# A minibinder at the surface of a HicB-like antitoxin

The target is the HicB-like antitoxin of a toxin-antitoxin system from Oxalobacteraceae.

Target sequence: MYYPLYVWKDSGSAYGATFPDLPGVNTAADEIEDLPAMAQEAVECMYDGEDSMPPASPIEHWKDSKDYQSGFWMLIDINLAQIPRKNHRTT

Starting binder sequence: PSVAEVVKYYIDQGDYKSAIKHALKEANKFPKRVQKHILRVAKKVKDEKVAAEVLFMIIKRVESQQ

The predicted pose of the binder on its target:
Amino acid sequence: MYYPLYVWKDSGSAYGATFPDLPGVNTAADEIEDLPAMAQEAVECMYDGEDSMPPASPIEHWKDSKDYQSGFWMLIDINLAQIPRKNHRTT
Amino acid sequence: PSVAEVVKYYIDQGDYKSAIKHALKEANKFPKRVQKHILRVAKKVKDEKVAAEVLFMIIKRVESQQ
Repeated sequence: MYYPLYVWKDSGSAYGATFPDLPGVNTAADEIEDLPAMAQEAVECMYDGEDSMPPASPIEHWKDSKDYQSGFWMLIDINLAQIPRKNHRTT
Repeated sequence: PSVAEVVKYYIDQGDYKSAIKHALKEANKFPKRVQKHILRVAKKVKDEKVAAEVLFMIIKRVESQQ
């Protein structure tokens, strides 16, 4: 499932990143190419053993949020080996 | 004080090296996947300020779940 990742970077700094749909899931990387792997690992550490994850929003859902105006977006395909898409049974 | 509170204290002092060191020292209090991610951020992210800030956010979230 693809989640929007909000990414920011000050001049000369590493990239910081957060998932707006996954509260408190944050990561960082020195190189943009490393962000997908770092982001996947961050989700795994916060949601390992969970039955489900919050649904992903489209990027345009966040376009007007004041918190996400100073950076850019990536779509990250999140794969939990133990927790596939939202089709986990309820209850 | 919680691990997150001590890490934030060092960040507020501008002492990012001590913030990272404290997070690494206390990492074994958390589940193993969290320990692995803390270590990877600390090792792969050379920018100590960004690393410390992200480690604070990770630990604060994990502690709020415990």

All structures and effects on binding described here are computed, not measured.

## The helix faces at target Met46 and Met38

The first step, Q65Y, has no predicted effect on binding. In helix 4 of the binder, Gln65 has no lasting contact with the target, and the tyrosine only grazes target Met46, probably burying too little surface to matter. The starting design remains the current lead.

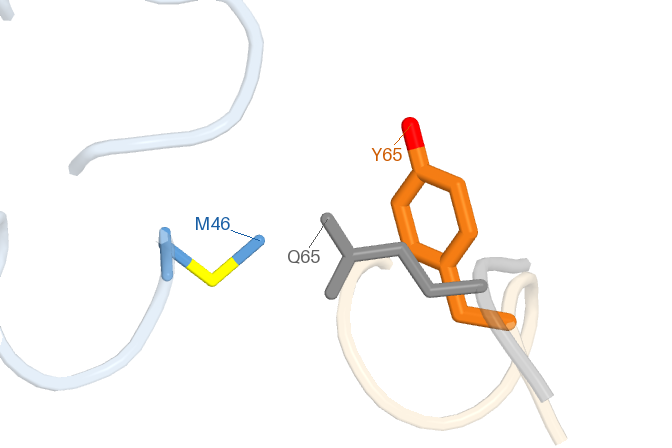
Q65Y beside target Met46, with the old side chain in gray, the new one in orange and the target residue in blue. Only one of the repeated predictions is pictured each time, with dashes for its possible hydrogen bonds; some don't hold up in repeat predictions, and the text doesn't count them.

With R40V and K44T in helix 3, the modelled interaction keeps about the strength of the current lead. Binder Arg40 rests against target Met38 and forms a salt bridge with target Glu41, whereas valine retains only the methionine contact. Binder Thr44 also settles against that methionine, which the lysine merely brushed. The added packing may offset the lost charge pair, and neither substitution is kept.

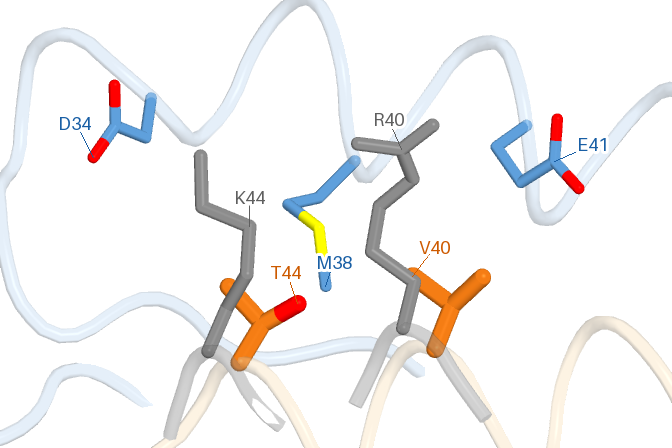
R40V and K44T with target Asp34, Met38 and Glu41.

By the model's reckoning, V54N with I58L gives about as good a binder as the current lead. In helix 4, Val54 lies against target Asn26 and Thr27; asparagine stays against the threonine and hydrogen bonds to the Asn26 backbone. Binder Leu58 reaches target Cys45 and Met46, where isoleucine made little contact. These gains come with losses, including the hydrogen bond from binder Asp47 to the backbone of target Ala14, and the pair is set aside.

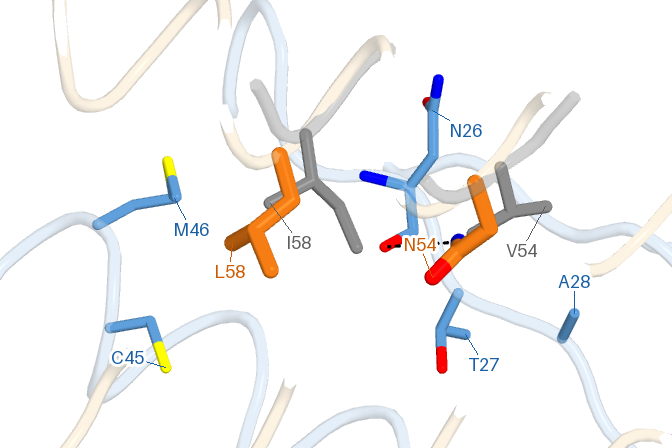
V54N and I58L with target Asn26, Thr27, Ala28, Cys45 and Met46.

The variant carrying K44M and V62L is expected to associate about as readily as the current lead. Glancing contacts become closer ones, as binder Met44 meets target Met38 and binder Leu62, in helix 4, meets target Met46. Nonpolar side chains suit methionine, but this extra packing brings no evident advantage and is not retained.

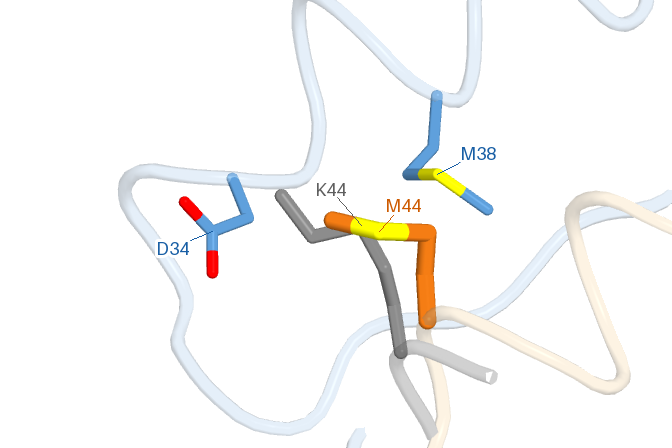
K44M beside target Asp34 and Met38.

## Along the target's loops

For K44Q with R61K, the prediction is essentially unchanged binding. Binder Gln44 skims target Asp30 and Met38 much as lysine does. In helix 4, Lys61 stays against target Pro23 and Gly24 but lacks the arginine's hydrogen bond to the Pro23 backbone. That bond appears dispensable, and the current lead stands.

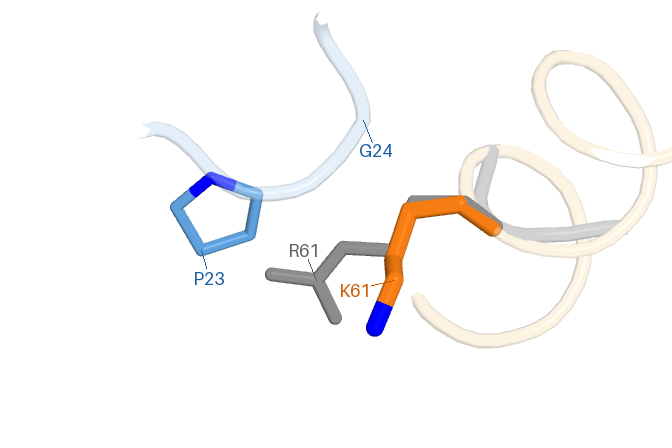
R61K near target Pro23 and Gly24, with the old binder laid onto the new pose.

The K46A variant holds the computed interaction at about its existing strength. Lys46, in the binder loop between helices 3 and 4, leans on target Asp30 and hydrogen bonds to it through its own backbone. Alanine gives up the packing but keeps the bond, suggesting that the long side chain adds little. The substitution is not adopted.

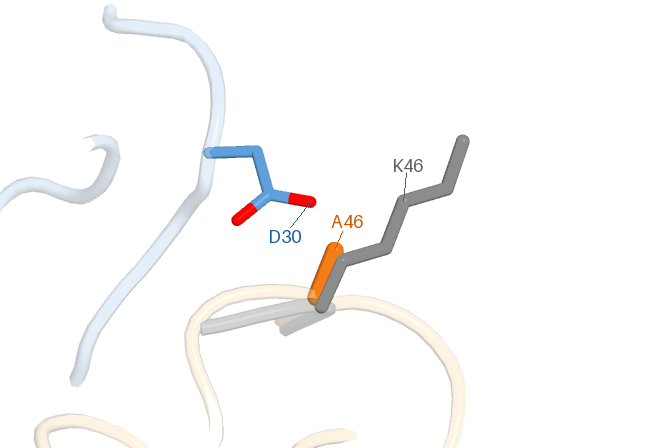
K46A beside target Asp30.

The model rates the combination of R33K and R61H a stronger binder than the current lead. In helix 3, Arg33 touches target Cys45 and Asp48; lysine keeps the cysteine contact and forms a salt bridge with target Glu50. Binder His61 covers target Pro23 and Gly24 without the arginine's hydrogen bond. The new charge pair is a plausible contributor, although this step cannot apportion the credit. Both substitutions enter the current lead.

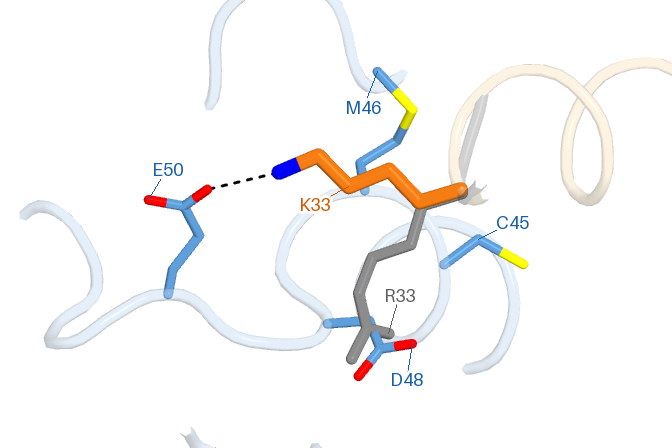
R33K with target Cys45, Met46, Asp48 and Glu50, the old binder superimposed on the new pose.

## Around the target strand at Asn26

With H37N and K44Y, the binder is predicted to engage the target about as readily as the current lead. His37, in binder helix 3, hydrogen bonds to the backbone of target Asn26 and lies against target Ala42, Cys45 and Met46. The smaller asparagine preserves only the bond, while binder Tyr44 takes over the lysine's contact with target Met38. New contacts elsewhere, such as binder Ile58 against target Asn26, may compensate. Neither substitution is carried forward.

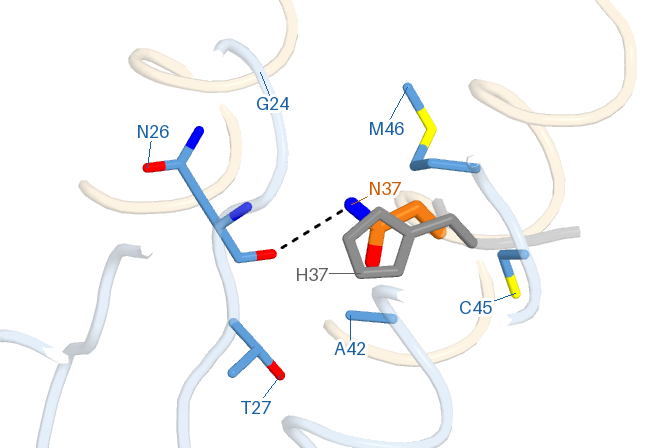
H37N among target Gly24, Asn26, Thr27, Ala42, Cys45 and Met46.

The next step pairs V54Q with H61R, and the predicted effect is reduced binding. Binder Gln54 shifts its contact from target Asn26 toward Ala28 and bonds to the backbone of target Thr27, while Arg61 restores the bond to target Pro23. However, binder His37 and Asp47 lose their hydrogen bonds to the target backbone at Asn26 and Ala14. The longer side chains may disturb the surrounding fit, though their effects cannot be separated. The current lead is unchanged.

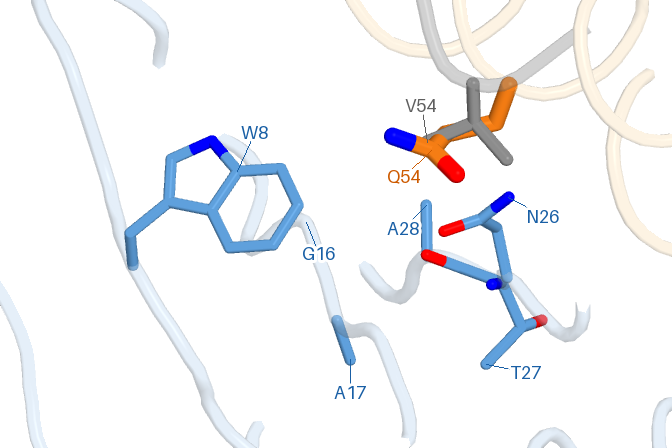
V54Q with target Trp8, Asn26, Thr27 and Ala28 among its neighbours.

With V50M and V54Y in helix 4, the modelled interaction loses strength against the current lead. Binder Met50 still meets target Ala14, and Tyr54 extends the valine's footprint to target Ala28, but the whole binder shifts. Its Asp47 leaves target Ala14, and its His37 loses the bond to target Asn26. The added bulk seems too much for the original seating, and the pair is dropped.

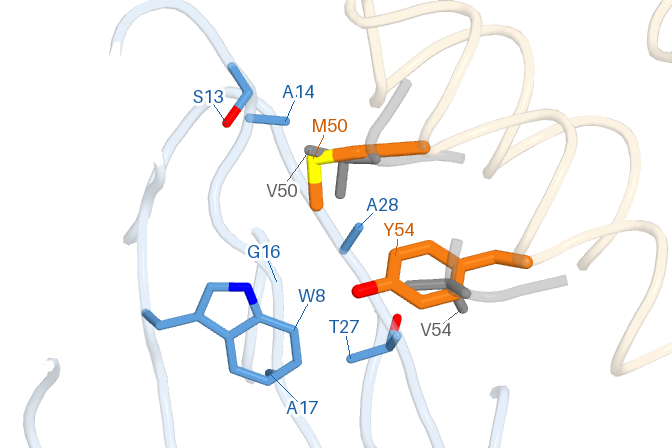
V50M and V54Y with nearby target residues, including Trp8, Ala14, Thr27 and Ala28.

By the model's estimate, H37D with V50D makes a far weaker binder than the current lead. The variant cannot be placed reliably on the target, so its contacts are unknown. The original histidine and valine face largely nonpolar groups, including target Ala42 and Ala14 respectively. Stripping water from carboxylates at such sites would probably be costly, though either substitution could dominate. Neither is kept.

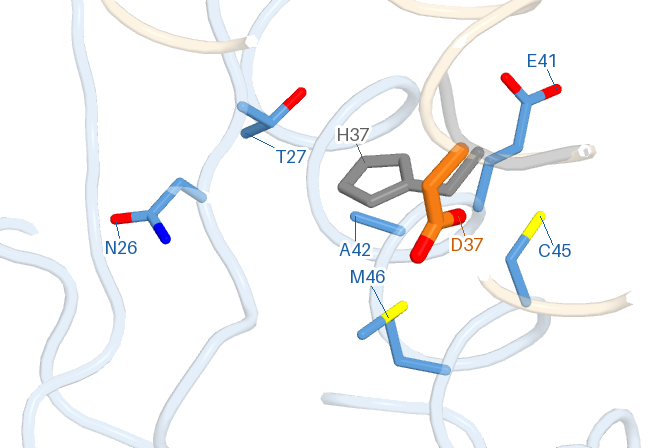
H37D laid onto the earlier design's pose, near target Asn26, Glu41, Ala42, Cys45 and Met46.

## The target segment from Trp8 to Ala14

The E53K variant is expected to associate more readily than the current lead. Glu53, in binder helix 4, has no regular partner, whereas lysine forms a salt bridge with target Asp10. Reversing the charge likely helps by putting an attraction where like charges lay near each other. Elsewhere, binder Lys44 pairs with target Glu41, and binder Asp47 gains a hydrogen bond to target Ser13. E53K joins the current lead.

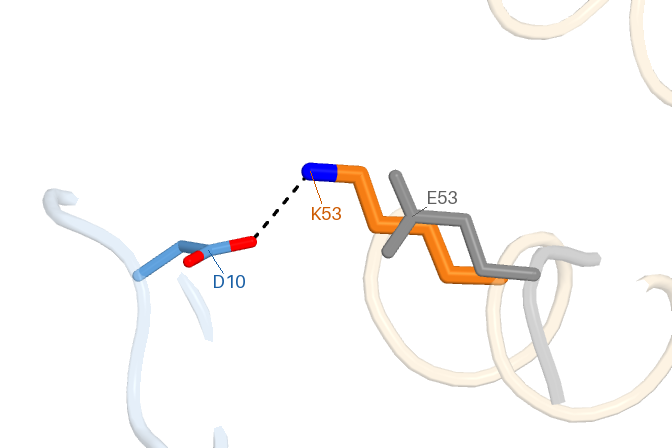
E53K beside target Asp10.

For V54L alone, the prediction is weaker binding. Leucine touches target Trp8, Asn26 and Thr27, as valine does, and adds a hydrogen bond from its backbone to Asn26. Although other contacts also appear, binder His37, Lys46 and Asp47 lose their respective bonds to target Asn26, Asp30 and Ser13. Even a modest enlargement seems to unsettle the interface, in keeping with the glutamine and tyrosine variants. Valine stays.

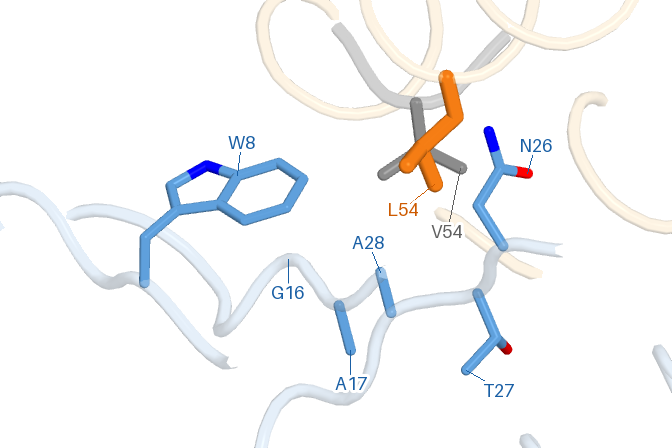
V54L with target Trp8, Gly16, Ala17, Asn26, Thr27 and Ala28.

Combining K33R with D47H leaves the computed interaction weaker than that of the current lead. Binder Arg33 preserves the salt bridge to target Glu50. In the binder loop, His47 keeps its backbone bond to target Asp30 and still touches target Ala14, but lacks the aspartate's hydrogen bonds to Ser13 and Ala14. The bridge from binder Lys44 to target Glu41 also disappears. A looser loop is a plausible cause, though an effect of K33R cannot be excluded, and both substitutions are left behind.

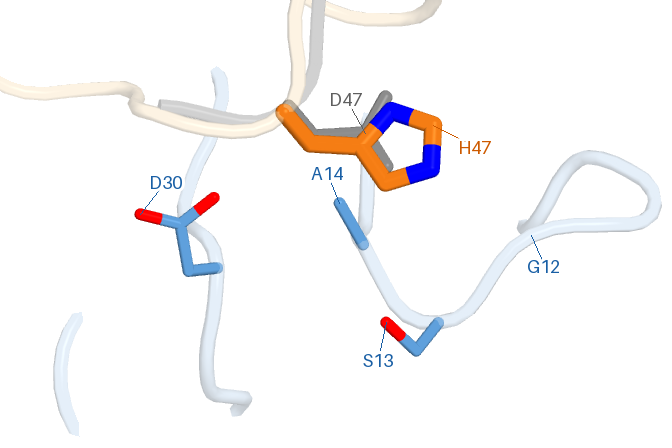
D47H with target Gly12, Ser13, Ala14 and Asp30.

## The target helix at Ala42 and the loop at Pro23

The model judges the variant with H37L and R40L a far stronger binder than the current lead. Binder Leu37 gives up the histidine's bond to target Asn26 and sits against target Ala42 and Met46. Binder Leu40 trades the arginine's salt bridge for broad contact with target Met38, Glu41, Ala42 and Cys45. A helical turn apart, the leucines probably bury this mostly nonpolar face well enough to outweigh the lost polar bonds. Neither is tested alone, and both pass into the current lead.

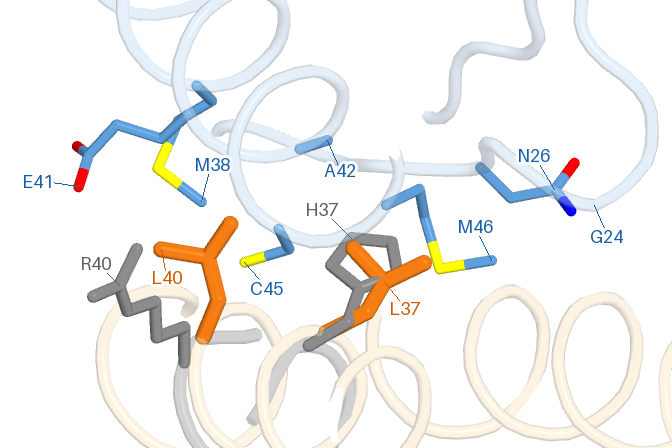
H37L and R40L with target residues including Asn26, Met38, Glu41, Ala42, Cys45 and Met46.

With H61Y, the binder is predicted to associate about as readily as the current lead. Tyrosine lies over target Pro23 and Gly24 just as histidine does, and binder Leu37 picks up a contact with target Cys45. The larger ring finds no new partner, which may explain the even result, and histidine is retained.

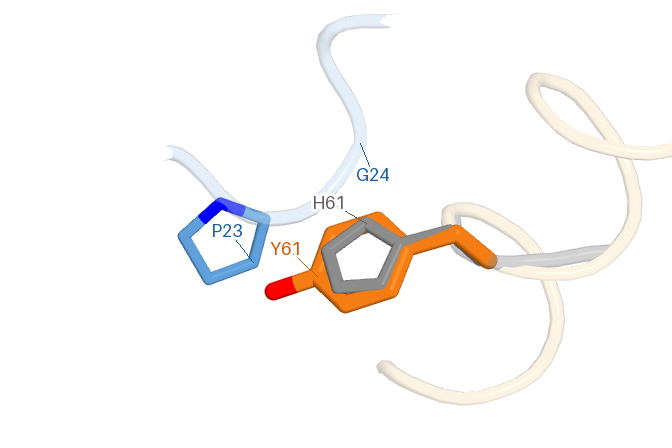
H61Y beside target Pro23 and Gly24.

## The interface as a whole

The best design of the series carries R33K, H37L, R40L, E53K and R61H. It is predicted to bind far better than the starting design, and its interface is modelled with confidence.

Final binder sequence: PSVAEVVKYYIDQGDYKSAIKHALKEANKFPKKVQKLILLVAKKVKDEKVAAKVLFMIIKHVESQQ

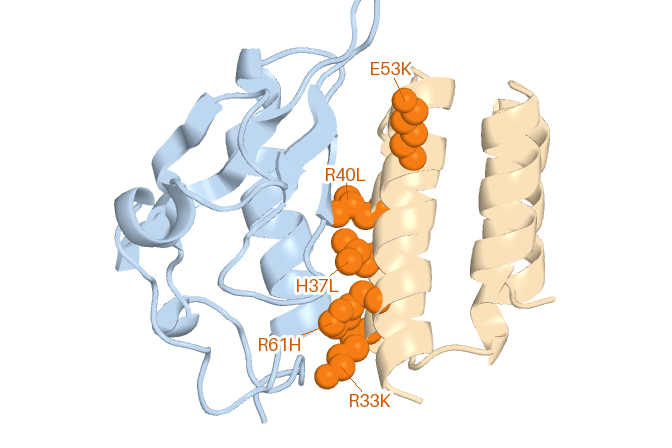
The final complex, with the target in pale blue, the binder in pale orange and side chains that differ from the start as orange spheres.

The predictions most strongly favor nonpolar side chains, here paired leucines, at binder positions 37 and 40, facing the target helix from Met38 to Met46. They also favor lysine at binder position 53, opposite target Asp10. Binder Lys33 and His61 are favored as a pair, although the lysine's bridge to target Glu50 is absent from the final model and tyrosine serves equally well at 61. The preferred designs keep compact valines at 50 and 54, against target Trp8, Ala14 and the Asn26 strand, and an aspartate at 47 that bonds to the backbone of target Ala14. Binder positions 44, 46, 62 and 65 appear tolerant of the substitutions tried.

The same predictions argue against enlarging binder position 54 and, on the evidence of paired substitutions only, against acidic residues at 37 and 50 or histidine at 47. An added contact is not in itself expected to help, particularly when it comes with a disturbed fit elsewhere.